Target, a DUF1488 domain-containing protein from Burkholderiales: MKPAAFYDLSSGTIRFWVLVDEQFVGASVRRESLHYRYSPHNTNDDPLQTFQAHTEELEGIVRRRIASGSREPVMLRDHDLMAG

Starting binder, a 126-residue nanobody (VHH): QVQLQESGGGLVQAGGSLRLSCAASGNVDSIQTMGWYRQAPGKERELVASITLFGTTNYADSVKGRFTISRDNAKNTVYLQMNSLKPEDTAVYYCAALAYDPGSWRAAGAAPEIYWGQGTQVTVSS

Predicted starting complex, target first:
Amino acid sequence: MKPAAFYDLSSGTIRFWVLVDEQFVGASVRRESLHYRYSPHNTNDDPLQTFQAHTEELEGIVRRRIASGSREPVMLRDHDLMAG
Amino acid sequence: QVQLQESGGGLVQAGGSLRLSCAASGNVDSIQTMGWYRQAPGKERELVASITLFGTTNYADSVKGRFTISRDNAKNTVYLQMNSLKPEDTAVYYCAALAYDPGSWRAAGAAPEIYWGQGTQVTVSS
């Protein structure tokens, strides 16, 4: 089964895994990126809750990055979140 | 390694209050969620309350409205305020911490670990 996503305090990112061609690919997204994309007006947002509410979109972004030639770990940039 | 030290248990009359504390030490930066479980004689250990690094709480239905969990991240300490105690709340209360090891990007290295305190007895007399 897919490993649970978690918040990495040292990097300020959510670490997560996406199933691609029967293998899990490691990825990350910054807490601030999630906030500004999905919860810009919420002063009390929990980045893990925000991630979980949008997993399908975020996983799709990772798959597109892999399809375009990126390699694990896929570190999502703000551009990746805006360029849907 | 994470070590957890509980305090604040004891004997109290029904209707009374207690406040439990749990201080974490060791690799505390790896801790995402802290909480309290309880185990009464002959029963399975059950979740009472949990709180994430960002303050999101979860409570068992049996304690909602009576118990409040809080967390002081600067002290790596979680508290359980228990009000309106009932004899049914009598149990050993265990502090728990859910921690992750971020050392590997591979899925096999991402498994969480649960750390437990030694437990503190709470006894509610009628």

The target site combines strand residues (F6, Y7, D8, R15, W17, F24, G26, A27, S28), loop residues (P3, A4, L9, S10, D46, P73, M75) and helical residues (R31, P47, L48, Q49). Numbering is sequential along each chain and follows no antibody scheme. All structures and binding effects described here, however believable, are computed rather than measured.

Each mutant is built from, and compared with, the best design so far, called the incumbent. Mutations are always in the binder. The first incumbent is the starting nanobody, which has no reliably modelled position on the target.

## Mutant 1

Two CDR3 residues change: Y to M at position 100 and S to H at position 104. Neither has known contacts. The predicted interface is worse than the incumbent's. The mutant also lacks a dependable pose, so the effect of a flexible methionine or a bulkier histidine cannot be traced.

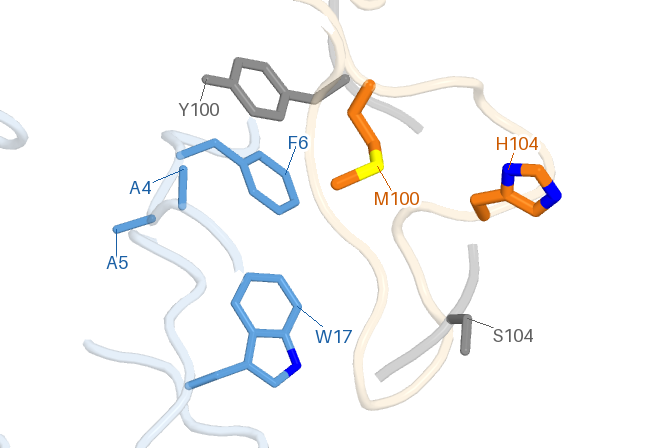
Y to M at position 100 and S to H at position 104, with old side chains in gray, new ones in orange and target A4, A5, F6 and W17 in blue. Throughout, dashed lines are the polar contacts of just the one model drawn; the text follows the consensus of the predictions, so the two can differ.

## Mutant 2

The mutations are T to I at position 52 in CDR2, and P to Y at position 102 and A to R at position 110 in CDR3, all without assignable contacts. In predicted binding, this is a step backward. Three larger side chains leave the placement uncertain, and no contacts explain the decline.

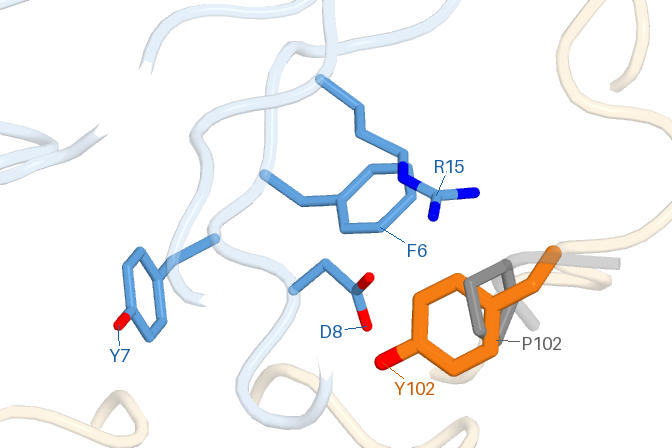
P to Y at position 102, with target F6, Y7, D8 and R15.

## Mutant 3

CDR3, still unplaced, receives three phenylalanines: Y to F at position 100, W to F at position 105 and A to F at position 107. The mutant is expected to bind more loosely. The nonpolar rings yield no settled pose, and their individual effects cannot be separated.

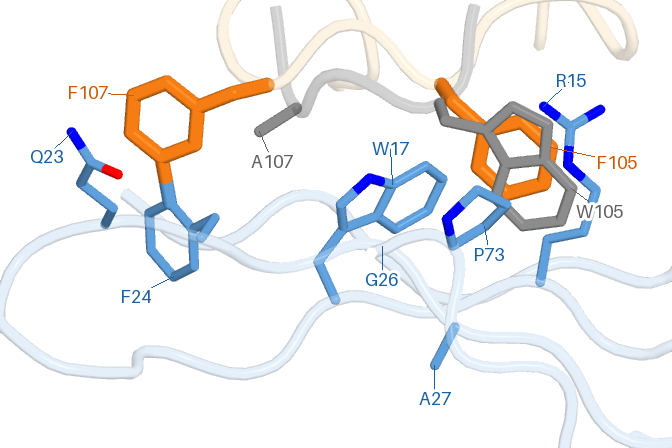
W to F at position 105 and A to F at position 107, with target R15, W17 and F24 among the residues drawn.

## Mutant 4

The same loop takes Y to L at position 100, P to N at position 102, W to E at position 105 and A to V at position 107, again with no known partners. The modelled interface is poorer than the incumbent's. Two aromatic side chains are gone, but without a credible pose the cause stays open, and the starting sequence remains the incumbent.

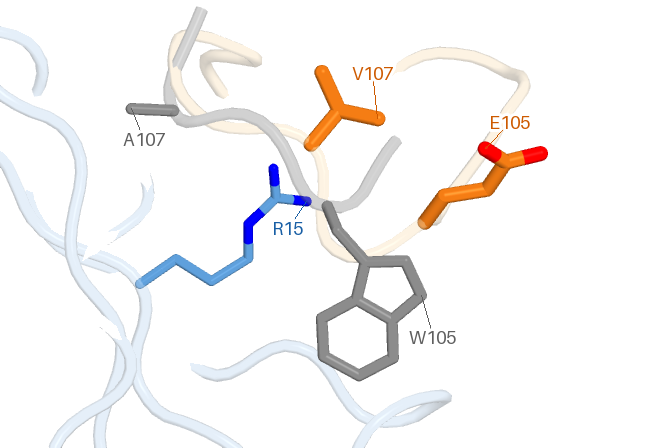
W to E at position 105 and A to V at position 107 near target R15, with the old binder laid onto the new pose.

## Mutant 5

This mutant carries Y to F at position 100, A to P at position 107 and G to A at position 109, three CDR3 residues with no established contacts. Predicted binding improves greatly, and all three mutations are carried forward.

A defined pose appears. Binder F100 lies against target F6, P107 nestles among target P3, W17 and F24, and A109 rests on target W17. Proline and alanine both restrict the backbone more than the residues they replace, so they may steady the loop while presenting compact nonpolar surfaces to these rings.

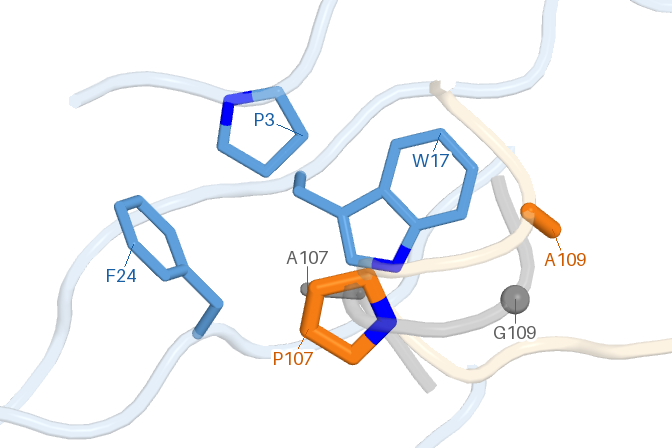
A to P at position 107 and G to A at position 109, with target P3, W17 and F24.

## Mutant 6

The mutations are F to Y at position 100, P to A at position 107, A to S at position 108 and A to G at position 109. The old residues cover target F6, P3, W17 and F24, although binder A108 has no lasting contact. The mutant is predicted to bind far more loosely, and the pose dissolves. It amounts to the starting sequence plus S108, so serine there evidently cannot stand in for the three reverted residues.

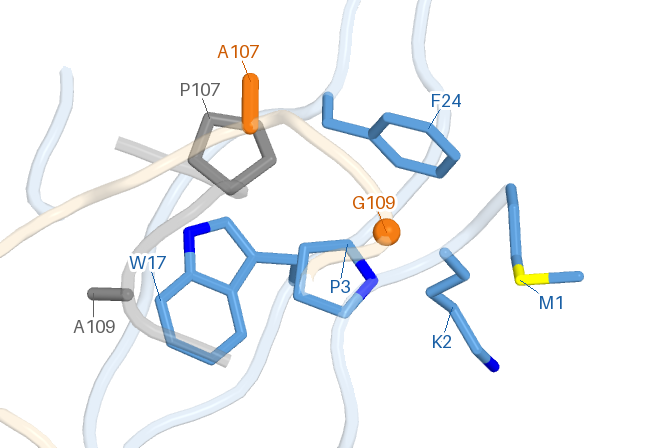
P to A at position 107 and A to G at position 109, with target M1, K2, P3, W17 and F24.

## Mutant 7

CDR3 receives S to D at position 104 and A to N at position 109. Binder S104 forms a backbone hydrogen bond to target R15, and A109 rests on target W17. The predicted interface is worse than the incumbent's.

Binder D104 keeps the backbone bond, but N109 finds no stable partner. Binder Q32, W105 and A110 lose their packing with target F6, M75 and A4, respectively, while F100 gains target A4. A polar amide may suit the tryptophan surface less well than a methyl group, though the aspartate could also contribute.

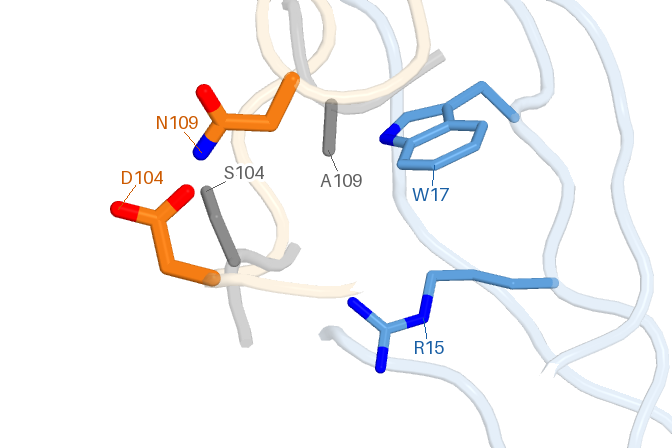
S to D at position 104 and A to N at position 109, with target R15 and W17.

## Mutant 8

Here the changes are F to Y at position 100, which contacts target F6, and P to A at position 107, which contacts target P3, W17 and F24. In computed binding, the pair is a step backward.

Both new residues keep those partners, but binder A109 loses target W17 and binder A110 loses target A4, perhaps because the loop sits less snugly. This mutant differs from the unplaced starting design only by A109, so that alanine alone is enough to give a defined pose in the model.

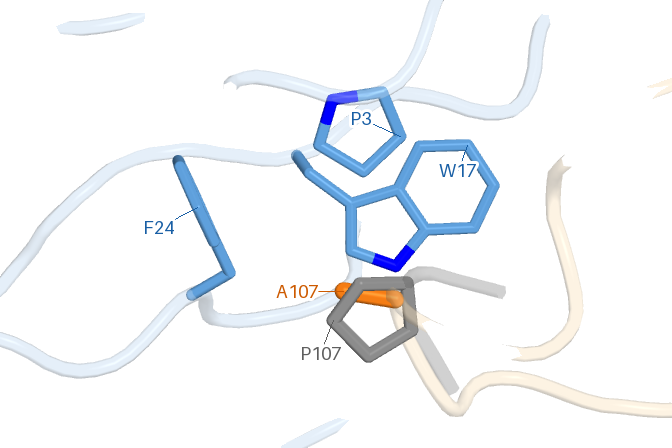
P to A at position 107, with target P3, W17 and F24.

## Mutant 9

The mutations are Q to N at position 32, P to F at position 107 and A to R at position 109. Binder Q32, in CDR1, lies against target F6 and L48 and hydrogen-bonds to the backbone of target Y7; the other two share target W17. Modelled binding is much looser, with no trustworthy pose. A shorter amide may reach less well, and two bulky residues may crowd the patch around target W17.

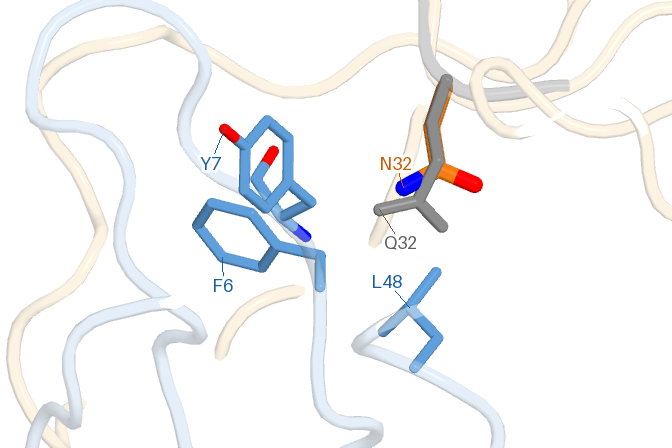
Q to N at position 32, laid onto the earlier design's pose, with target F6, Y7 and L48.

## Mutant 10

This mutant combines D to R at position 29, P to A at position 107, A to R at position 109 and A to G at position 110. Binder D29, in CDR1, contacts target L9, while the CDR3 residues together cover target P3, A4, W17 and F24. The predicted interface is far worse, and the binder can no longer be placed. Altering three nonpolar contacts at once may unsettle the loop, but no single mutation can be blamed.

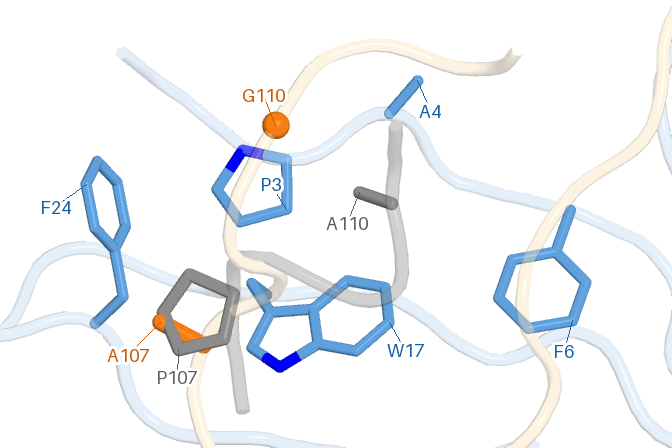
P to A at position 107 and A to G at position 110, with target P3, A4, F6, W17 and F24.

## Mutant 11

The changes are D to S at position 29, Q to N at position 32 and A to R at position 109. The old residues contact, in turn, target L9; target F6, Y7 and L48; and target W17. Predicted binding takes a step backward.

Binder S29 only grazes target L9, and R109 holds no contact. Binder N32 keeps the bond to target Y7 but loses its packing, plausibly because it is one methylene shorter. Binder P102, W105 and A110 also lose target D8, M75 and A4, respectively. Since the pose survives with N32 and R109, phenylalanine at 107 becomes the likelier cause of its loss in mutant 9.

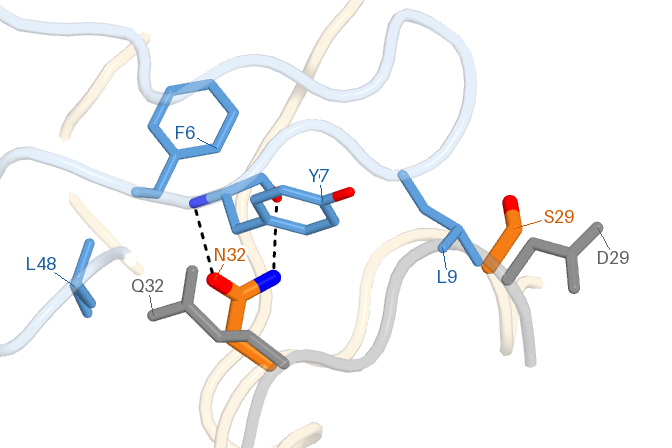
Q to N at position 32 and D to S at position 29, with target F6, Y7, L9 and L48.

## Mutant 12

The mutations are Q to I at position 32, F to Y at position 100 and R to W at position 106. The first two positions both contact target F6, and binder R106 just brushes target W17. The mutant is expected to bind much more weakly and has no reliable pose. Isoleucine has no amide to offer the backbone of target Y7, which may matter, as may the bulk of tryptophan. Binder Y100 was compatible with a pose in mutant 8.

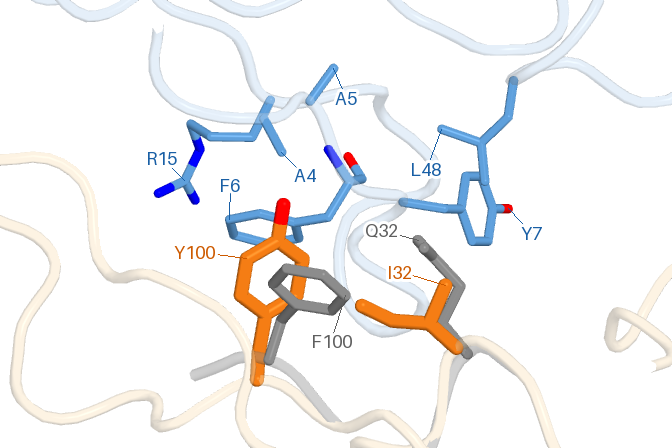
Q to I at position 32 and F to Y at position 100, laid onto the earlier design's pose, with target F6, Y7 and L48 among the residues drawn.

## Mutant 13

This mutant has T to F at position 56 and R to K at position 106. Binder T56, in CDR2, hydrogen-bonds to target D46, and R106 makes only glancing contact with target W17. The computed interface is worse than the incumbent's, and the placement becomes uncertain. A nonpolar ring is probably a poor neighbor for a carboxylate, although the lysine's effect is not separated.

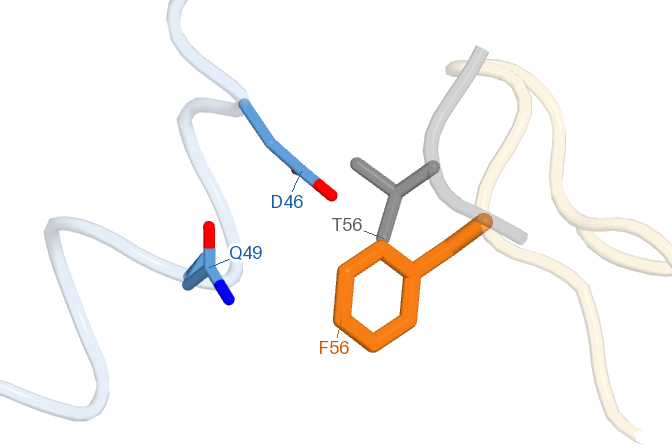
T to F at position 56, with target D46 and Q49.

## Mutant 14

Two aromatic residues change: F to Y at position 54 and W to Y at position 105. Binder F54, in CDR2, sits among target Y7, R31, D46 and P47. Binder W105 spans target R15, G26, A27, S28, P73 and M75 and forms a backbone hydrogen bond to target W17. In predicted binding, this is a large step backward, and no clear pose remains. The added hydroxyl at 54 may not fit, and tyrosine may cover too little of the surface filled by tryptophan.

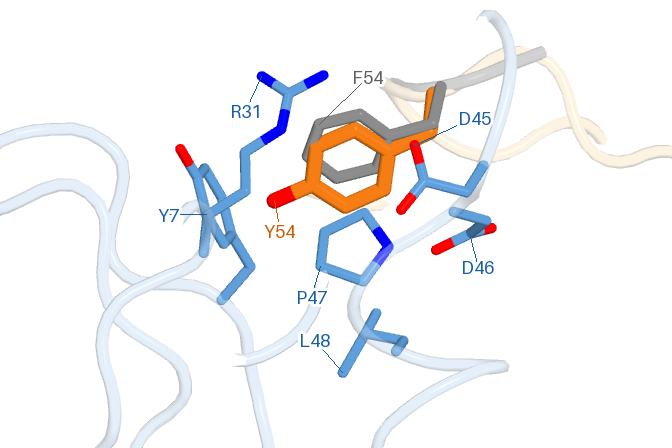
F to Y at position 54, laid onto the earlier design's pose, with target Y7, R31, D46 and P47 among the residues drawn.

## Mutant 15

The mutations are T to Y at position 52, F to D at position 54, F to L at position 100 and W to V at position 105. Binder T52 lightly touches target D46, F100 meets target F6, and F54 and W105 make the broad contacts just described. Predicted binding is far looser, with no dependable placement. Removing three rings probably sacrifices much packing, and the new aspartate could be repelled by target D46.

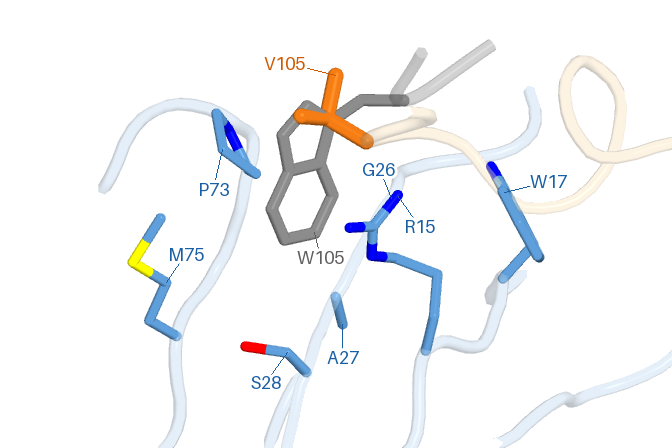
W to V at position 105, laid onto the earlier design's pose, with target R15, W17, G26, A27, S28, P73 and M75.

## Mutant 16

This mutant carries D to S at position 29, P to N at position 102, A to G at position 110 and E to Y at position 113. Binder D29 contacts target L9, P102 contacts target F6 and D8 with a backbone bond to R15, and A110 contacts target P3, A4 and W17. Binder E113 has no regular partner. The predicted interface is better than the incumbent's, and all four mutations are retained.

Binder G110 now forms a backbone-to-backbone hydrogen bond with target A4, and F100 also reaches that residue. Binder N102 keeps target F6 and R15, S29 skims target L9, Y113 stays unengaged, and W105 loses target M75. Dropping the methyl at 110 may let the main chains approach, but G110 also appeared in mutant 10, so any benefit probably depends on its neighbors.

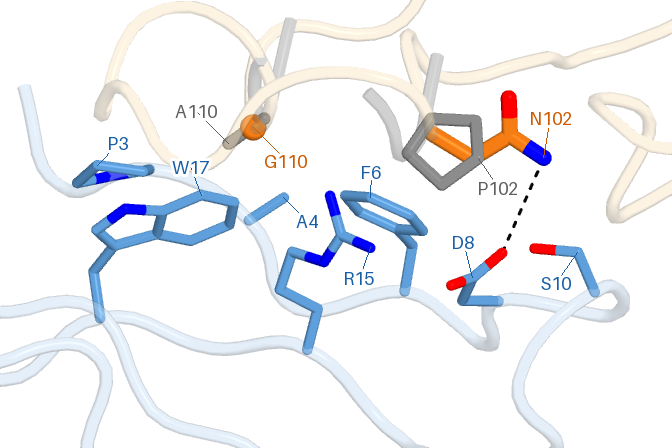
P to N at position 102 and A to G at position 110, with target A4, F6, D8 and R15 among the residues drawn.

## Mutant 17

The changes are L to I at position 53, D to R at position 101 and N to D at position 102. Binder L53, in CDR2, grazes target Y7, and D101 grazes target F6 and R15. Binder N102 lies against target F6 and forms a backbone bond to R15. Computed binding falls far behind the incumbent's, and the pose is lost. Like charges offer a plausible reason, since binder R101 would sit near target R15 and binder D102 near target D8.

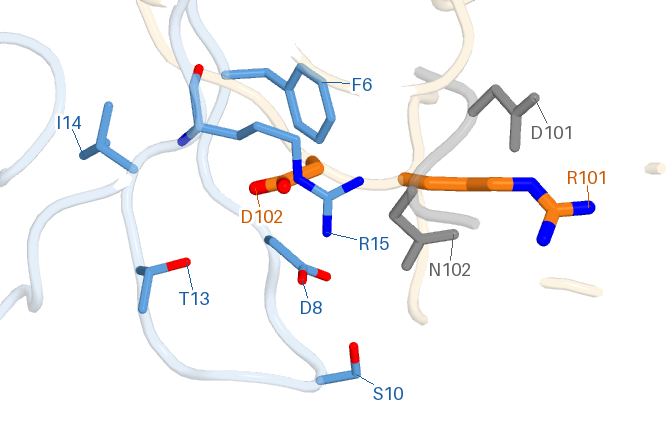
N to D at position 102 and D to R at position 101, laid onto the earlier design's pose, with target F6, D8 and R15 among the residues drawn.

## Mutant 18

The mutations are T to R at position 56, where threonine hydrogen-bonds to target D46, and A to S at position 108, which has no steady partner. The mutant is predicted to bind more tightly and becomes the incumbent.

Binder R56 only brushes target D46 and Q49, S108 remains unengaged, and binder T52 loses a hydrogen bond to target D46. These contacts do not explain the gain. A positive charge near the aspartate may help, but that is conjecture.

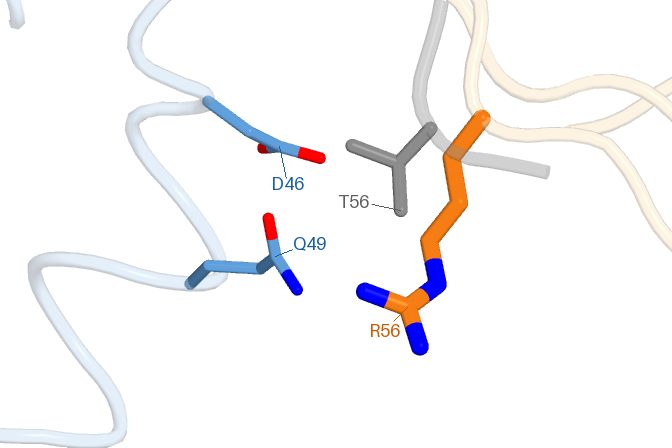
T to R at position 56, with target D46 and Q49.

## Mutant 19

This mutant combines L to F at position 53, F to Y at position 54, N to Y at position 102 and P to A at position 107. In the incumbent, L53 and F54 both lie against target Y7, and N102 now also hydrogen-bonds to target D8. Binder P107 contacts target W17 and F24. The predicted interface is far worse, with no settled pose. Larger side chains may crowd target Y7 and displace the bond to D8. Tyrosine at 54 is shared with mutant 14, though it is never tested alone.

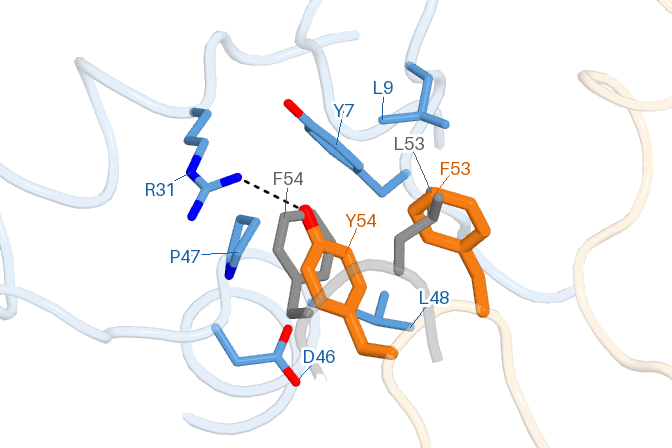
F to Y at position 54 and L to F at position 53, with target Y7, L9, R31, D46, P47 and L48.

## The resulting design

The best design overall is mutant 18: QVQLQESGGGLVQAGGSLRLSCAASGNVSSIQTMGWYRQAPGKERELVASITLFGRTNYADSVKGRFTISRDNAKNTVYLQMNSLKPEDTAVYYCAALAFDNGSWRPSAGAPYIYWGQGTQVTVSS

It retains the mutations of mutants 5, 16 and 18. Its predicted binding is far better than that of the starting nanobody, and its interface is modelled with moderate confidence.

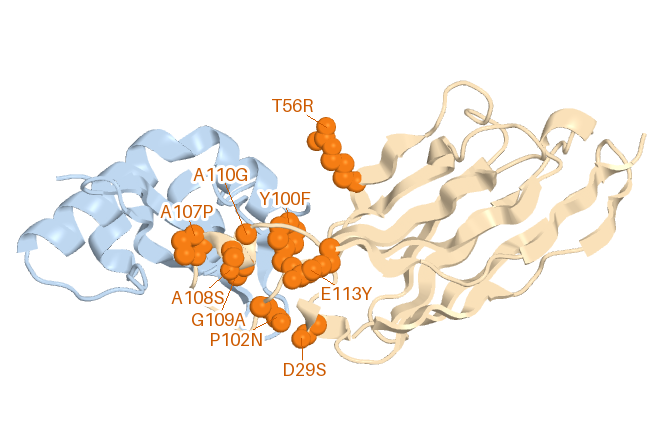
The whole final complex, with the target in pale blue, the binder in pale orange and side chains that differ from the start as orange spheres.

The predictions favor a binder whose CDR3 carries most of the interface. Binder W105 supplies a broad ring across target R15, G26 to S28, P73 and M75, and F100 covers target A4 and F6. Compact nonpolar residues suit the adjoining patch, with P107 on target W17 and F24 and A109 on target W17. Backbone hydrogen bonds link binder N102 and S104 to target R15, W105 to target W17, and G110 to target A4, while the neutral N102 also bonds to target D8.

Outside CDR3, the models favor the long amide of binder Q32 at target F6 and Y7, L53 against target Y7, and the unsubstituted ring of F54 among target Y7, R31, D46 and P47. Near target D46, a polar or positive residue at binder position 56 appears preferable to a nonpolar ring.

Most of these preferences are inferred from combined mutations. With that limit, the predictions argue against replacing binder F54 or W105, shortening Q32, putting a bulky ring at 107, using glycine or a larger polar residue at 109, and placing like charges beside target D8, R15 or D46.